# Antibody Fv variants against a Patescibacteria GIY-YIG domain-containing protein

The target was a GIY-YIG domain-containing protein from the Patescibacteria group.

Target sequence: MYFVYMIKNDFDKLYVGITEDLKNRLFYHNSKMGAEFTKGKAKFSMVFSEEYDTLMEARKREIQIKKWRRDKKEKLIDLYNKNISTKLSKHVDE

Starting Fv, each chain numbered sequentially: VH: EVQLQQSGAELVKPGASVKISCKASGYTFTFFNMNWVKQSRGKSLEWIGYINPYSGSTNYNQRFKGKATLTVDKSSSTAYIQLNSLTSEDSAVYYCARHDDDDPTALAYWGQGTSVTVSS VL: DIVMTQTTSSLSASLGDRVTISCRASQDIYNYLNWYQQKPDGTVKLLLYYTSKLQSGVPSRFSGSGSGTDYSLTISNLEPEDIATYYCQQTFDTPFTFGGGTKLEIK

Here is the predicted structure of the unmutated complex.
Amino acid sequence: MYFVYMIKNDFDKLYVGITEDLKNRLFYHNSKMGAEFTKGKAKFSMVFSEEYDTLMEARKREIQIKKWRRDKKEKLIDLYNKNISTKLSKHVDE
Amino acid sequence: EVQLQQSGAELVKPGASVKISCKASGYTFTFFNMNWVKQSRGKSLEWIGYINPYSGSTNYNQRFKGKATLTVDKSSSTAYIQLNSLTSEDSAVYYCARHDDDDPTALAYWGQGTSVTVSS
Amino acid sequence: DIVMTQTTSSLSASLGDRVTISCRASQDIYNYLNWYQQKPDGTVKLLLYYTSKLQSGVPSRFSGSGSGTDYSLTISNLEPEDIATYYCQQTFDTPFTFGGGTKLEIK
């Protein structure tokens, strides 16, 4: 299983990536910061994920999402938070 | 600072097995998949597969299923490849490689390689 | 499996030259293409990933380009330390496959 994911912190930094293990990858991203400077606003949280059977499928989706403007990525995150399907293009396009 | 130190060269007879080690240092071992790559003399690189050191989950190139077995020892930060039923076609240099911090498929750090020679 | 082809197996050039090494994929790989340098002693280093992103510590005289099925590595201002074999690798889908390599020799 492959996940396409997004993580965000309160400084408005947003990363898009692929992983096979969401929790381990989030922990890695947060462990990169120095212990003294790991504060609430700098801490990343998982704001979006989609599961795929193959790397190829996940890759194609990652490419698509990475090309989007920030506002479109934010719409996708909003759909995810509302438990609305994120794989239907009509939900994101307008 | 990231270092991958492999075990020494092996000279073995056909039909035997070998186990090559790759000791990792300079990073948190469980955060990154460990890849293995084969290179026969005068030939290209072949991706064997990778292991997730956190879960033990593996992904093999189909060509190496049944030939290679990937394992880890978390307590020693060491990855292993075991090669079974050796033939002359298994004579090669075997590398371990860890992916980049940000790209899980770009092999940013490589071990020095371990030569395996299968001779009668 | 995605087949990666480097049609030029060996290439000779002079110090200071600009050299281009080509790599072709059997299908679109969407820029998931890495370049590796293998020195004569067997040492392997990542040069570029995602077609054109330069790995930390790699000199800026190395650059990559391409899209779709056709990719290239360019070495400008060739130096003696660039004697090596260069491999492309796709990582769009498993198994991650390498090209056959291009050996660069300096006249």

All structures and binding changes described here were computational predictions, not experimental observations.

## Heavy-chain Y50K with light-chain Y30H and Y32K

In the starting design, the initial reference, heavy-chain Y50 hydrogen-bonded to target Y2 and E20. Light-chain Y30 lay against target K60 and I63, while light-chain Y32 contacted target R59 and I63 and hydrogen-bonded to E62. Carrying all three replacements, the binder was predicted to interact far more weakly than the reference. It could not be placed reliably, and no single replacement could be blamed.

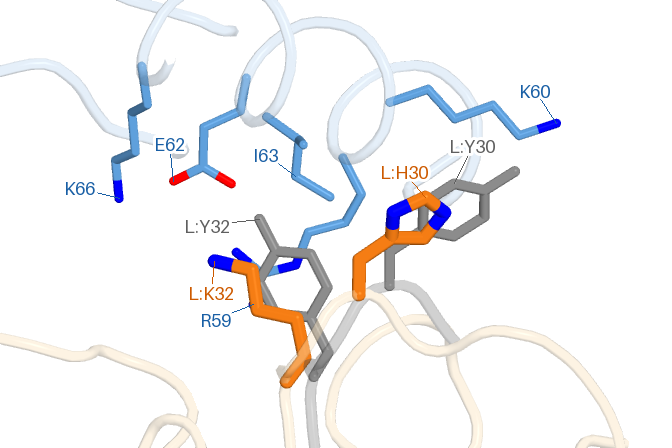
Light-chain Y32K and Y30H near target R59, K60, E62, I63 and K66, with old side chains gray, new ones orange and target residues blue. Each close-up shows one of several predicted models, with close polar atoms joined by dashes; some don't hold up in repeat predictions, and the text doesn't count them.

## Light-chain Y32K

This mutant changed only the tyrosine touching target R59, E62 and I63. The replacement made the modelled binder far less sticky, with no dependable pose. Lysine probably sacrificed ring packing while bringing positive charge near target R59.

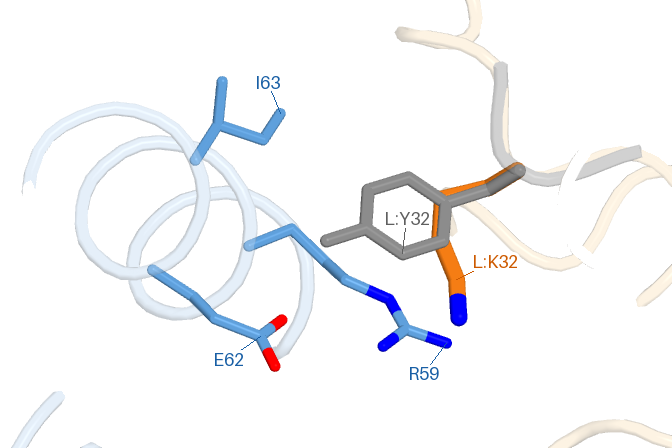
Light-chain Y32K, overlaid on the earlier pose, with target R59, E62 and I63.

## Heavy-chain N33G

Heavy-chain N33 only grazed target E20. Predicted binding was nevertheless severely impaired, and the binding geometry was uncertain. So slight a contact did not explain the loss; glycine may have loosened the loop.

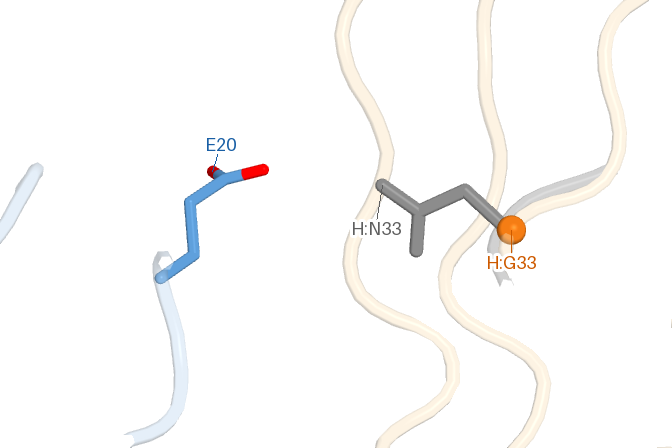
Heavy-chain N33G, overlaid on the earlier pose, with target E20.

## Heavy-chain F31S

Heavy-chain F31 rested on F27, Y28 and S31 of a target helix. Serine pushed computed binding sharply downward. No trustworthy pose emerged, but a small polar side chain presumably could not cover this aromatic patch.

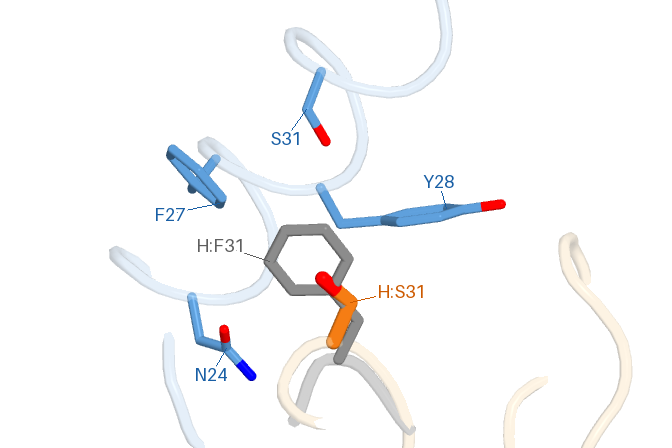
Heavy-chain F31S with target N24, F27, Y28 and S31.

## Heavy-chain F31P, F32Y and D102I

Heavy-chain F31 and F32 both contacted target Y28, and heavy-chain D102 formed a salt bridge with target K32. The predicted effect of the three replacements was unfavorable. The mutant's placement was unresolved; losing the ring at heavy-chain 31 or the charge pair could have contributed.

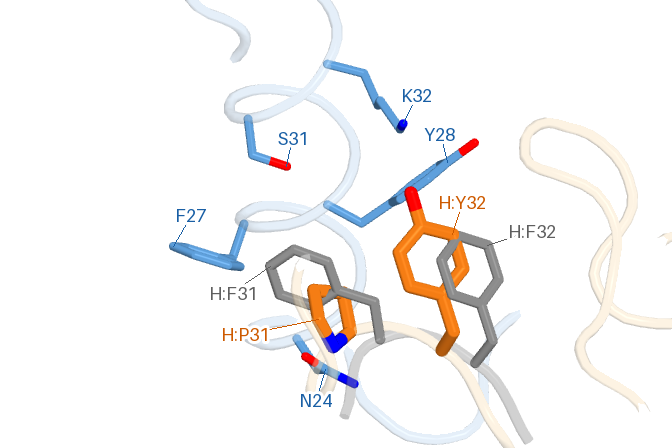
Heavy-chain F31P and F32Y with target N24, F27, Y28, S31 and K32.

## Heavy-chain F31Q

Glutamine replaced the ring lying on target F27, Y28 and S31. This mutant underperformed the reference in predicted binding and had no reliable pose. Although longer than serine, glutamine probably also lacked the flat nonpolar face suited to this patch.

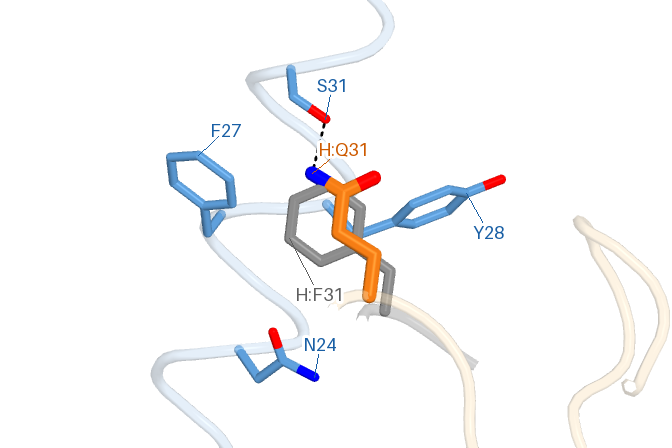
Heavy-chain F31Q with target N24, F27, Y28 and S31.

## Heavy-chain F31L and N59S with light-chain T91I

Besides the helix contact of heavy-chain F31, these replacements involved hydrogen bonds from heavy-chain N59 to target Y2 and from the light-chain T91 backbone to target R59. The mutant's computed interaction was far weaker than that of the reference. Its contacts could not be assigned, and the accompanying changes left leucine's own effect unknown.

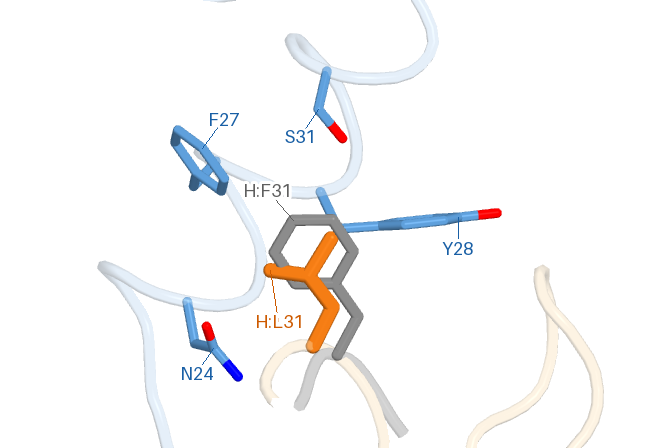
Heavy-chain F31L with target N24, F27, Y28 and S31.

## Light-chain D93F

Light-chain D93 lay against target M56 and hydrogen-bonded to its backbone. Phenylalanine left the modelled binder much less adherent, without a well-defined pose. The ring could not form that bond and may have been too bulky.

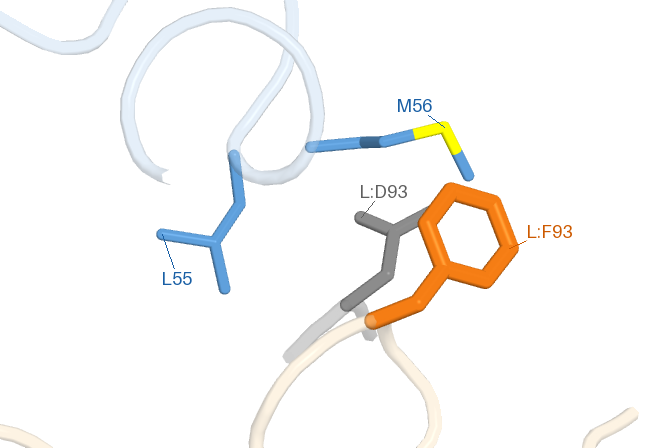
Light-chain D93F with target L55 and M56.

## Heavy-chain Y50W and D101P with light-chain D93K

Heavy-chain Y50 hydrogen-bonded to target Y2 and E20, the heavy-chain D101 backbone to target R25 and Y28, and light-chain D93 to target M56. In terms of predicted binding, the mutant was greatly impaired. No credible pose resulted. Each replacement removed a potential bonding group: a hydroxyl, a backbone NH or a carboxylate.

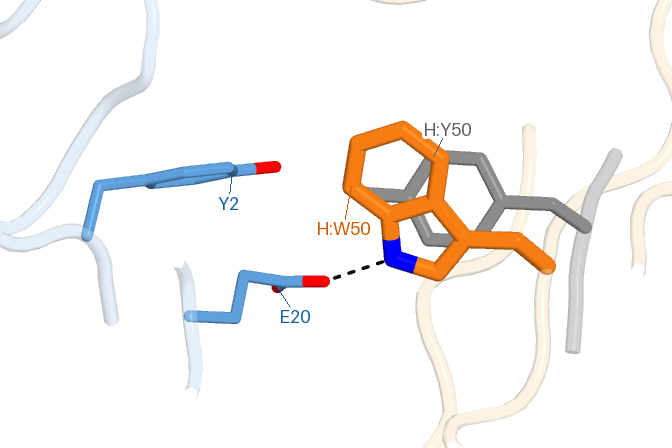
Heavy-chain Y50W with target Y2 and E20.

## Heavy-chain T105L

Heavy-chain T105, in CDR-H3, hydrogen-bonded to target R59. Leucine lowered computed binding and left the pose uncertain. It may have given up that bond without adding enough packing in return.

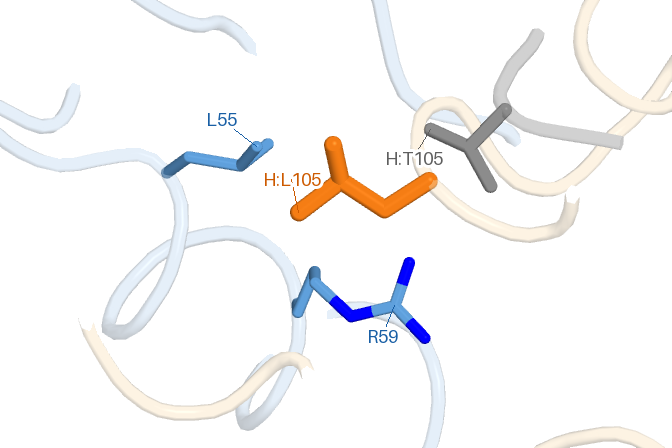
Heavy-chain T105L with target L55 and R59.

## Heavy-chain D101E with light-chain Y32F and D93Q

The original residues hydrogen-bonded to the target: the heavy-chain D101 backbone to R25 and Y28, light-chain Y32 to E62, and light-chain D93 to M56. The combined effect was predicted to be unfavorable, and no firm placement was obtained. Loss of the tyrosine hydroxyl was one possible cause, though it was not isolated.

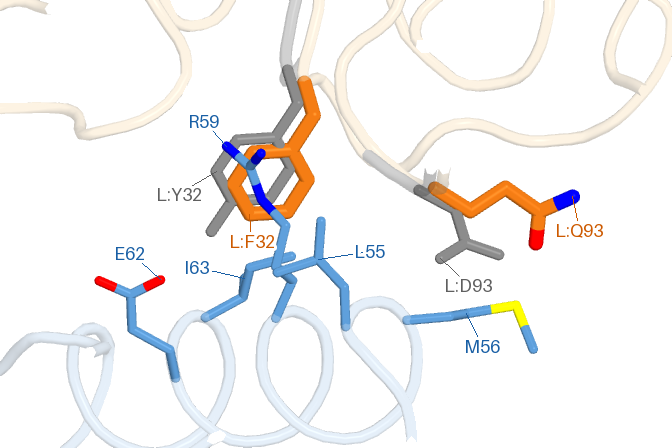
Light-chain Y32F and D93Q with target L55, M56, R59, E62 and I63.

## Heavy-chain P104T and T105F with light-chain I29V

Heavy-chain P104 brushed target I18, heavy-chain T105 hydrogen-bonded to target R59, and light-chain I29 made no persistent contact. This mutant outperformed the reference in predicted binding and became the new reference, carrying all three replacements forward.

Heavy-chain F105 settled against target L55, whereas heavy-chain T104 and light-chain V29 had no stable target contacts. Nearby, heavy-chain D102 traded its salt bridge with target K32 for packing and a hydrogen bond with target T19. The heavy-chain D103 backbone gained a bond to target R59, and that of heavy-chain D101 lost its bonds to target R25 and Y28. Aromatic packing or a reshaped loop may have helped, but no replacement could be credited alone.

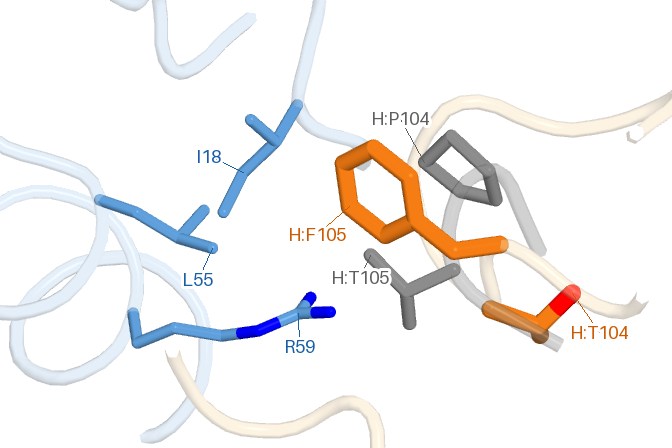
Heavy-chain T105F and P104T with target I18, L55 and R59.

## Heavy-chain F31Y, N52D and D102G

In the new reference, heavy-chain F31 contacted target F27 and bonded through its backbone to target N24. Heavy-chain N52 skimmed target D21, and heavy-chain D102 engaged target T19. With these replacements, the predicted interaction was weaker than that of the reference.

Heavy-chain Y31 covered target F27, Y28 and S31, but heavy-chain D52 put negative charge beside target D21. Heavy-chain G102 made only marginal contacts, and heavy-chain D103 lost a salt bridge with target R59. These costs may have outweighed new contacts from heavy-chain F105 to target R59 and from light-chain D93 to target M56.

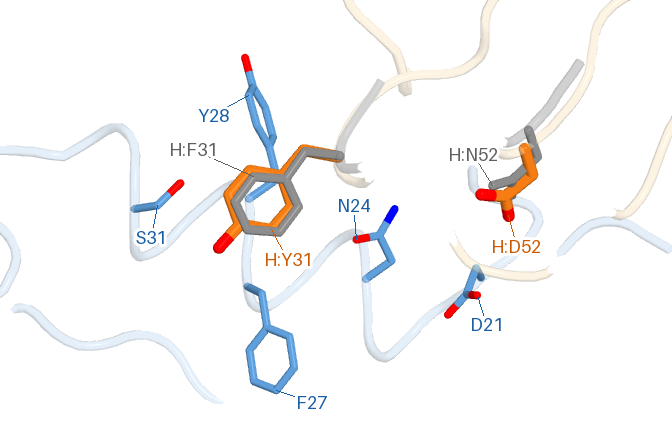
Heavy-chain F31Y and N52D with target D21, N24, F27, Y28 and S31.

## Light-chain Y32R

Light-chain Y32 lay on target R59 and I63 and hydrogen-bonded to target E62 and K66. Arginine rendered the modelled binder less sticky. It formed a salt bridge with target E62, and heavy-chain D102 gained one with target R25. However, the arginine lost the I63 contact and sat near positively charged target R59 and K66. As with lysine, repulsion probably outweighed the attraction to E62.

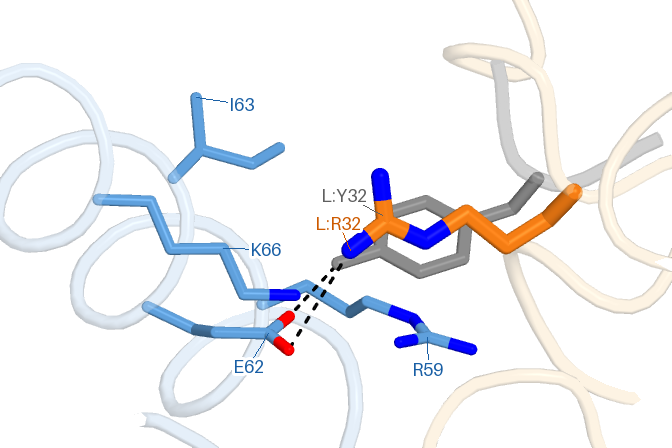
Light-chain Y32R with target R59, E62, I63 and K66.

## Light-chain Y30V

Light-chain Y30 rested against target I63. Computed binding was impaired in the valine mutant. The contact persisted, so the cause was unclear, although the smaller side chain may have buried less surface.

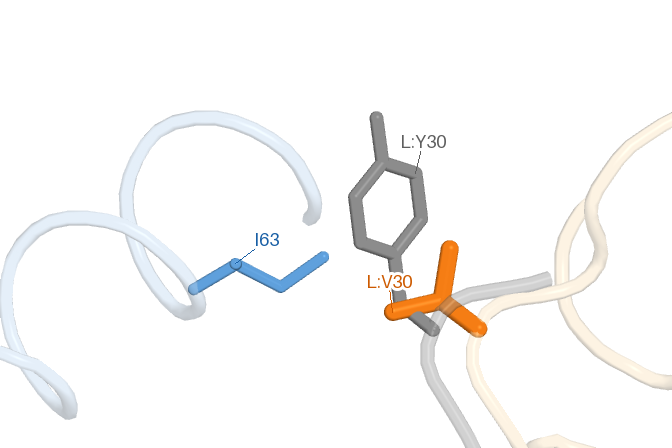
Light-chain Y30V with target I63.

## Heavy-chain N52D

This mutant changed only the asparagine at the edge of target D21. The replacement moved predicted binding downward. Aspartate placed one carboxylate near another, and because it resembles asparagine in shape, repulsion was the likely cause.

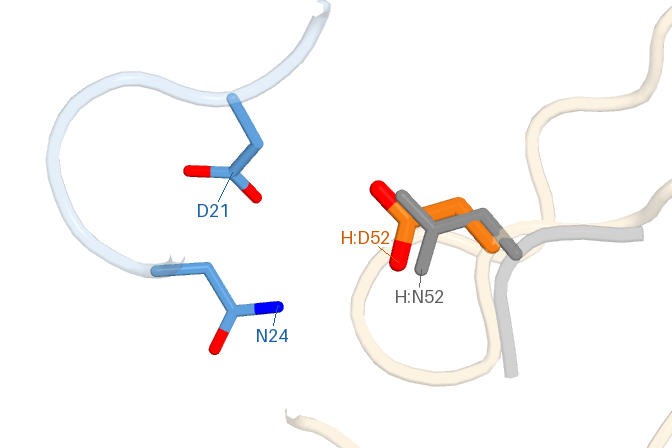
Heavy-chain N52D with target D21 and N24.

## Heavy-chain D102Q

Heavy-chain D102 lay against target T19 and hydrogen-bonded to it. The predicted effect of glutamine was strongly favorable, and this mutant became the reference.

Heavy-chain Q102 itself only brushed target R25, and heavy-chain D103 lost its salt bridge with target R59. The gains appeared elsewhere: heavy-chain F31 packed against target N24, while heavy-chain N33 and N52 hydrogen-bonded to target E20 and D21, respectively. Glutamine may have let the loops seat better. Charge removal alone was not established as the cause, since isoleucine and glycine here had appeared only in combinations predicted to bind less well.

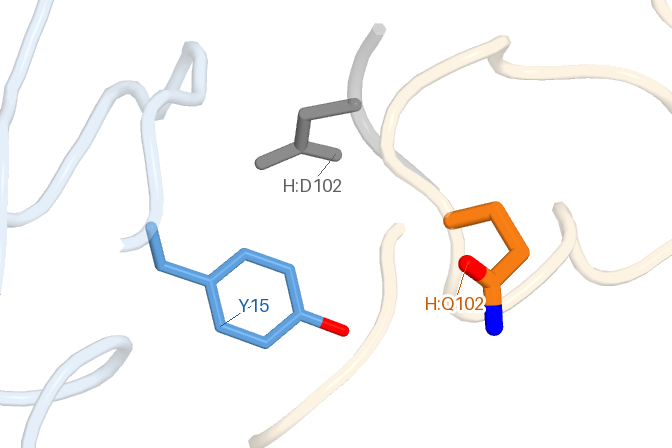
Heavy-chain D102Q, with the old binder overlaid on the new pose, and target Y15.

## Heavy-chain F32L and D101N with light-chain Y32R

Heavy-chain F32 and D101 both contacted target Y28, with D101 also hydrogen-bonding to target Y28 and R25. Light-chain Y32 touched target R59, E62 and I63. This mutant greatly underperformed the reference in predicted binding.

Heavy-chain L32 still reached target Y28, but heavy-chain N101 kept only a faint contact with target R25. Light-chain R32 again paired with target E62 while approaching R59 and K66. Heavy-chain F105 gained contact with target R59, but heavy-chain F31, N52 and T104 lost interactions with target N24, D21 and R59, respectively. Repulsion and lost hydrogen bonds probably both contributed.

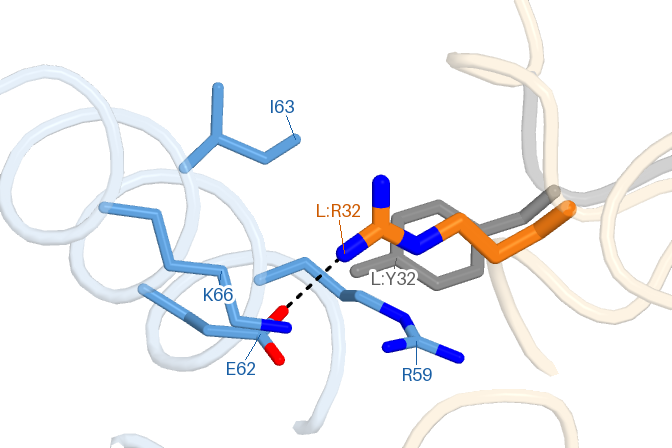
Light-chain Y32R with target R59, E62, I63 and K66.

## Final design and interface preferences

The best design carried heavy-chain D102Q, P104T and T105F with light-chain I29V. It was predicted to bind far better than the starting Fv, with moderate confidence in the modelled interface.

Final sequence: VH: EVQLQQSGAELVKPGASVKISCKASGYTFTFFNMNWVKQSRGKSLEWIGYINPYSGSTNYNQRFKGKATLTVDKSSSTAYIQLNSLTSEDSAVYYCARHDDQDTFALAYWGQGTSVTVSS VL: DIVMTQTTSSLSASLGDRVTISCRASQDVYNYLNWYQQKPDGTVKLLLYYTSKLQSGVPSRFSGSGSGTDYSLTISNLEPEDIATYYCQQTFDTPFTFGGGTKLEIK

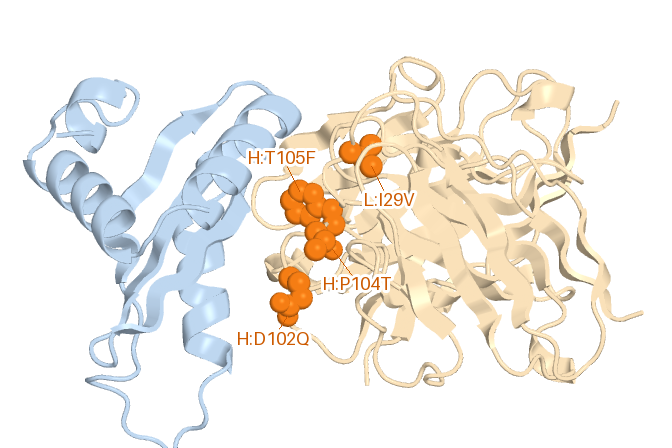
The final complex, with the target pale blue, the binder pale orange and side chains differing from the start as orange spheres.

The predictions favored aromatic side chains against two helical patches. Heavy-chain F31 and F32 covered the patch formed by target N24, F27 and Y28. Light-chain Y30, Y32, F92 and F96, with heavy-chain F105, covered target L55, M56, R59, K60 and I63. Single replacements supported keeping the rings at heavy-chain 31 and light-chain 30 and 32, whereas F105 was tested only in combination.

Polar groups carried the rest. Neutral heavy-chain N33, Y50 and N52 bonded to acidic target E20 and D21, and heavy-chain Y50 and N59 to target Y2. Heavy-chain D101 and D103 engaged target Y28 and R25, light-chain D93 bonded to the target M56 backbone, and backbone groups from both CDR3 loops held target R59. Glutamine was preferred over aspartate at heavy-chain 102.

The predictions disfavored positive charge at light-chain 32, negative charge at heavy-chain 52, and serine or glutamine at heavy-chain 31. They also argued against glycine at heavy-chain 33, leucine at heavy-chain 105, valine at light-chain 30 and phenylalanine at light-chain 93.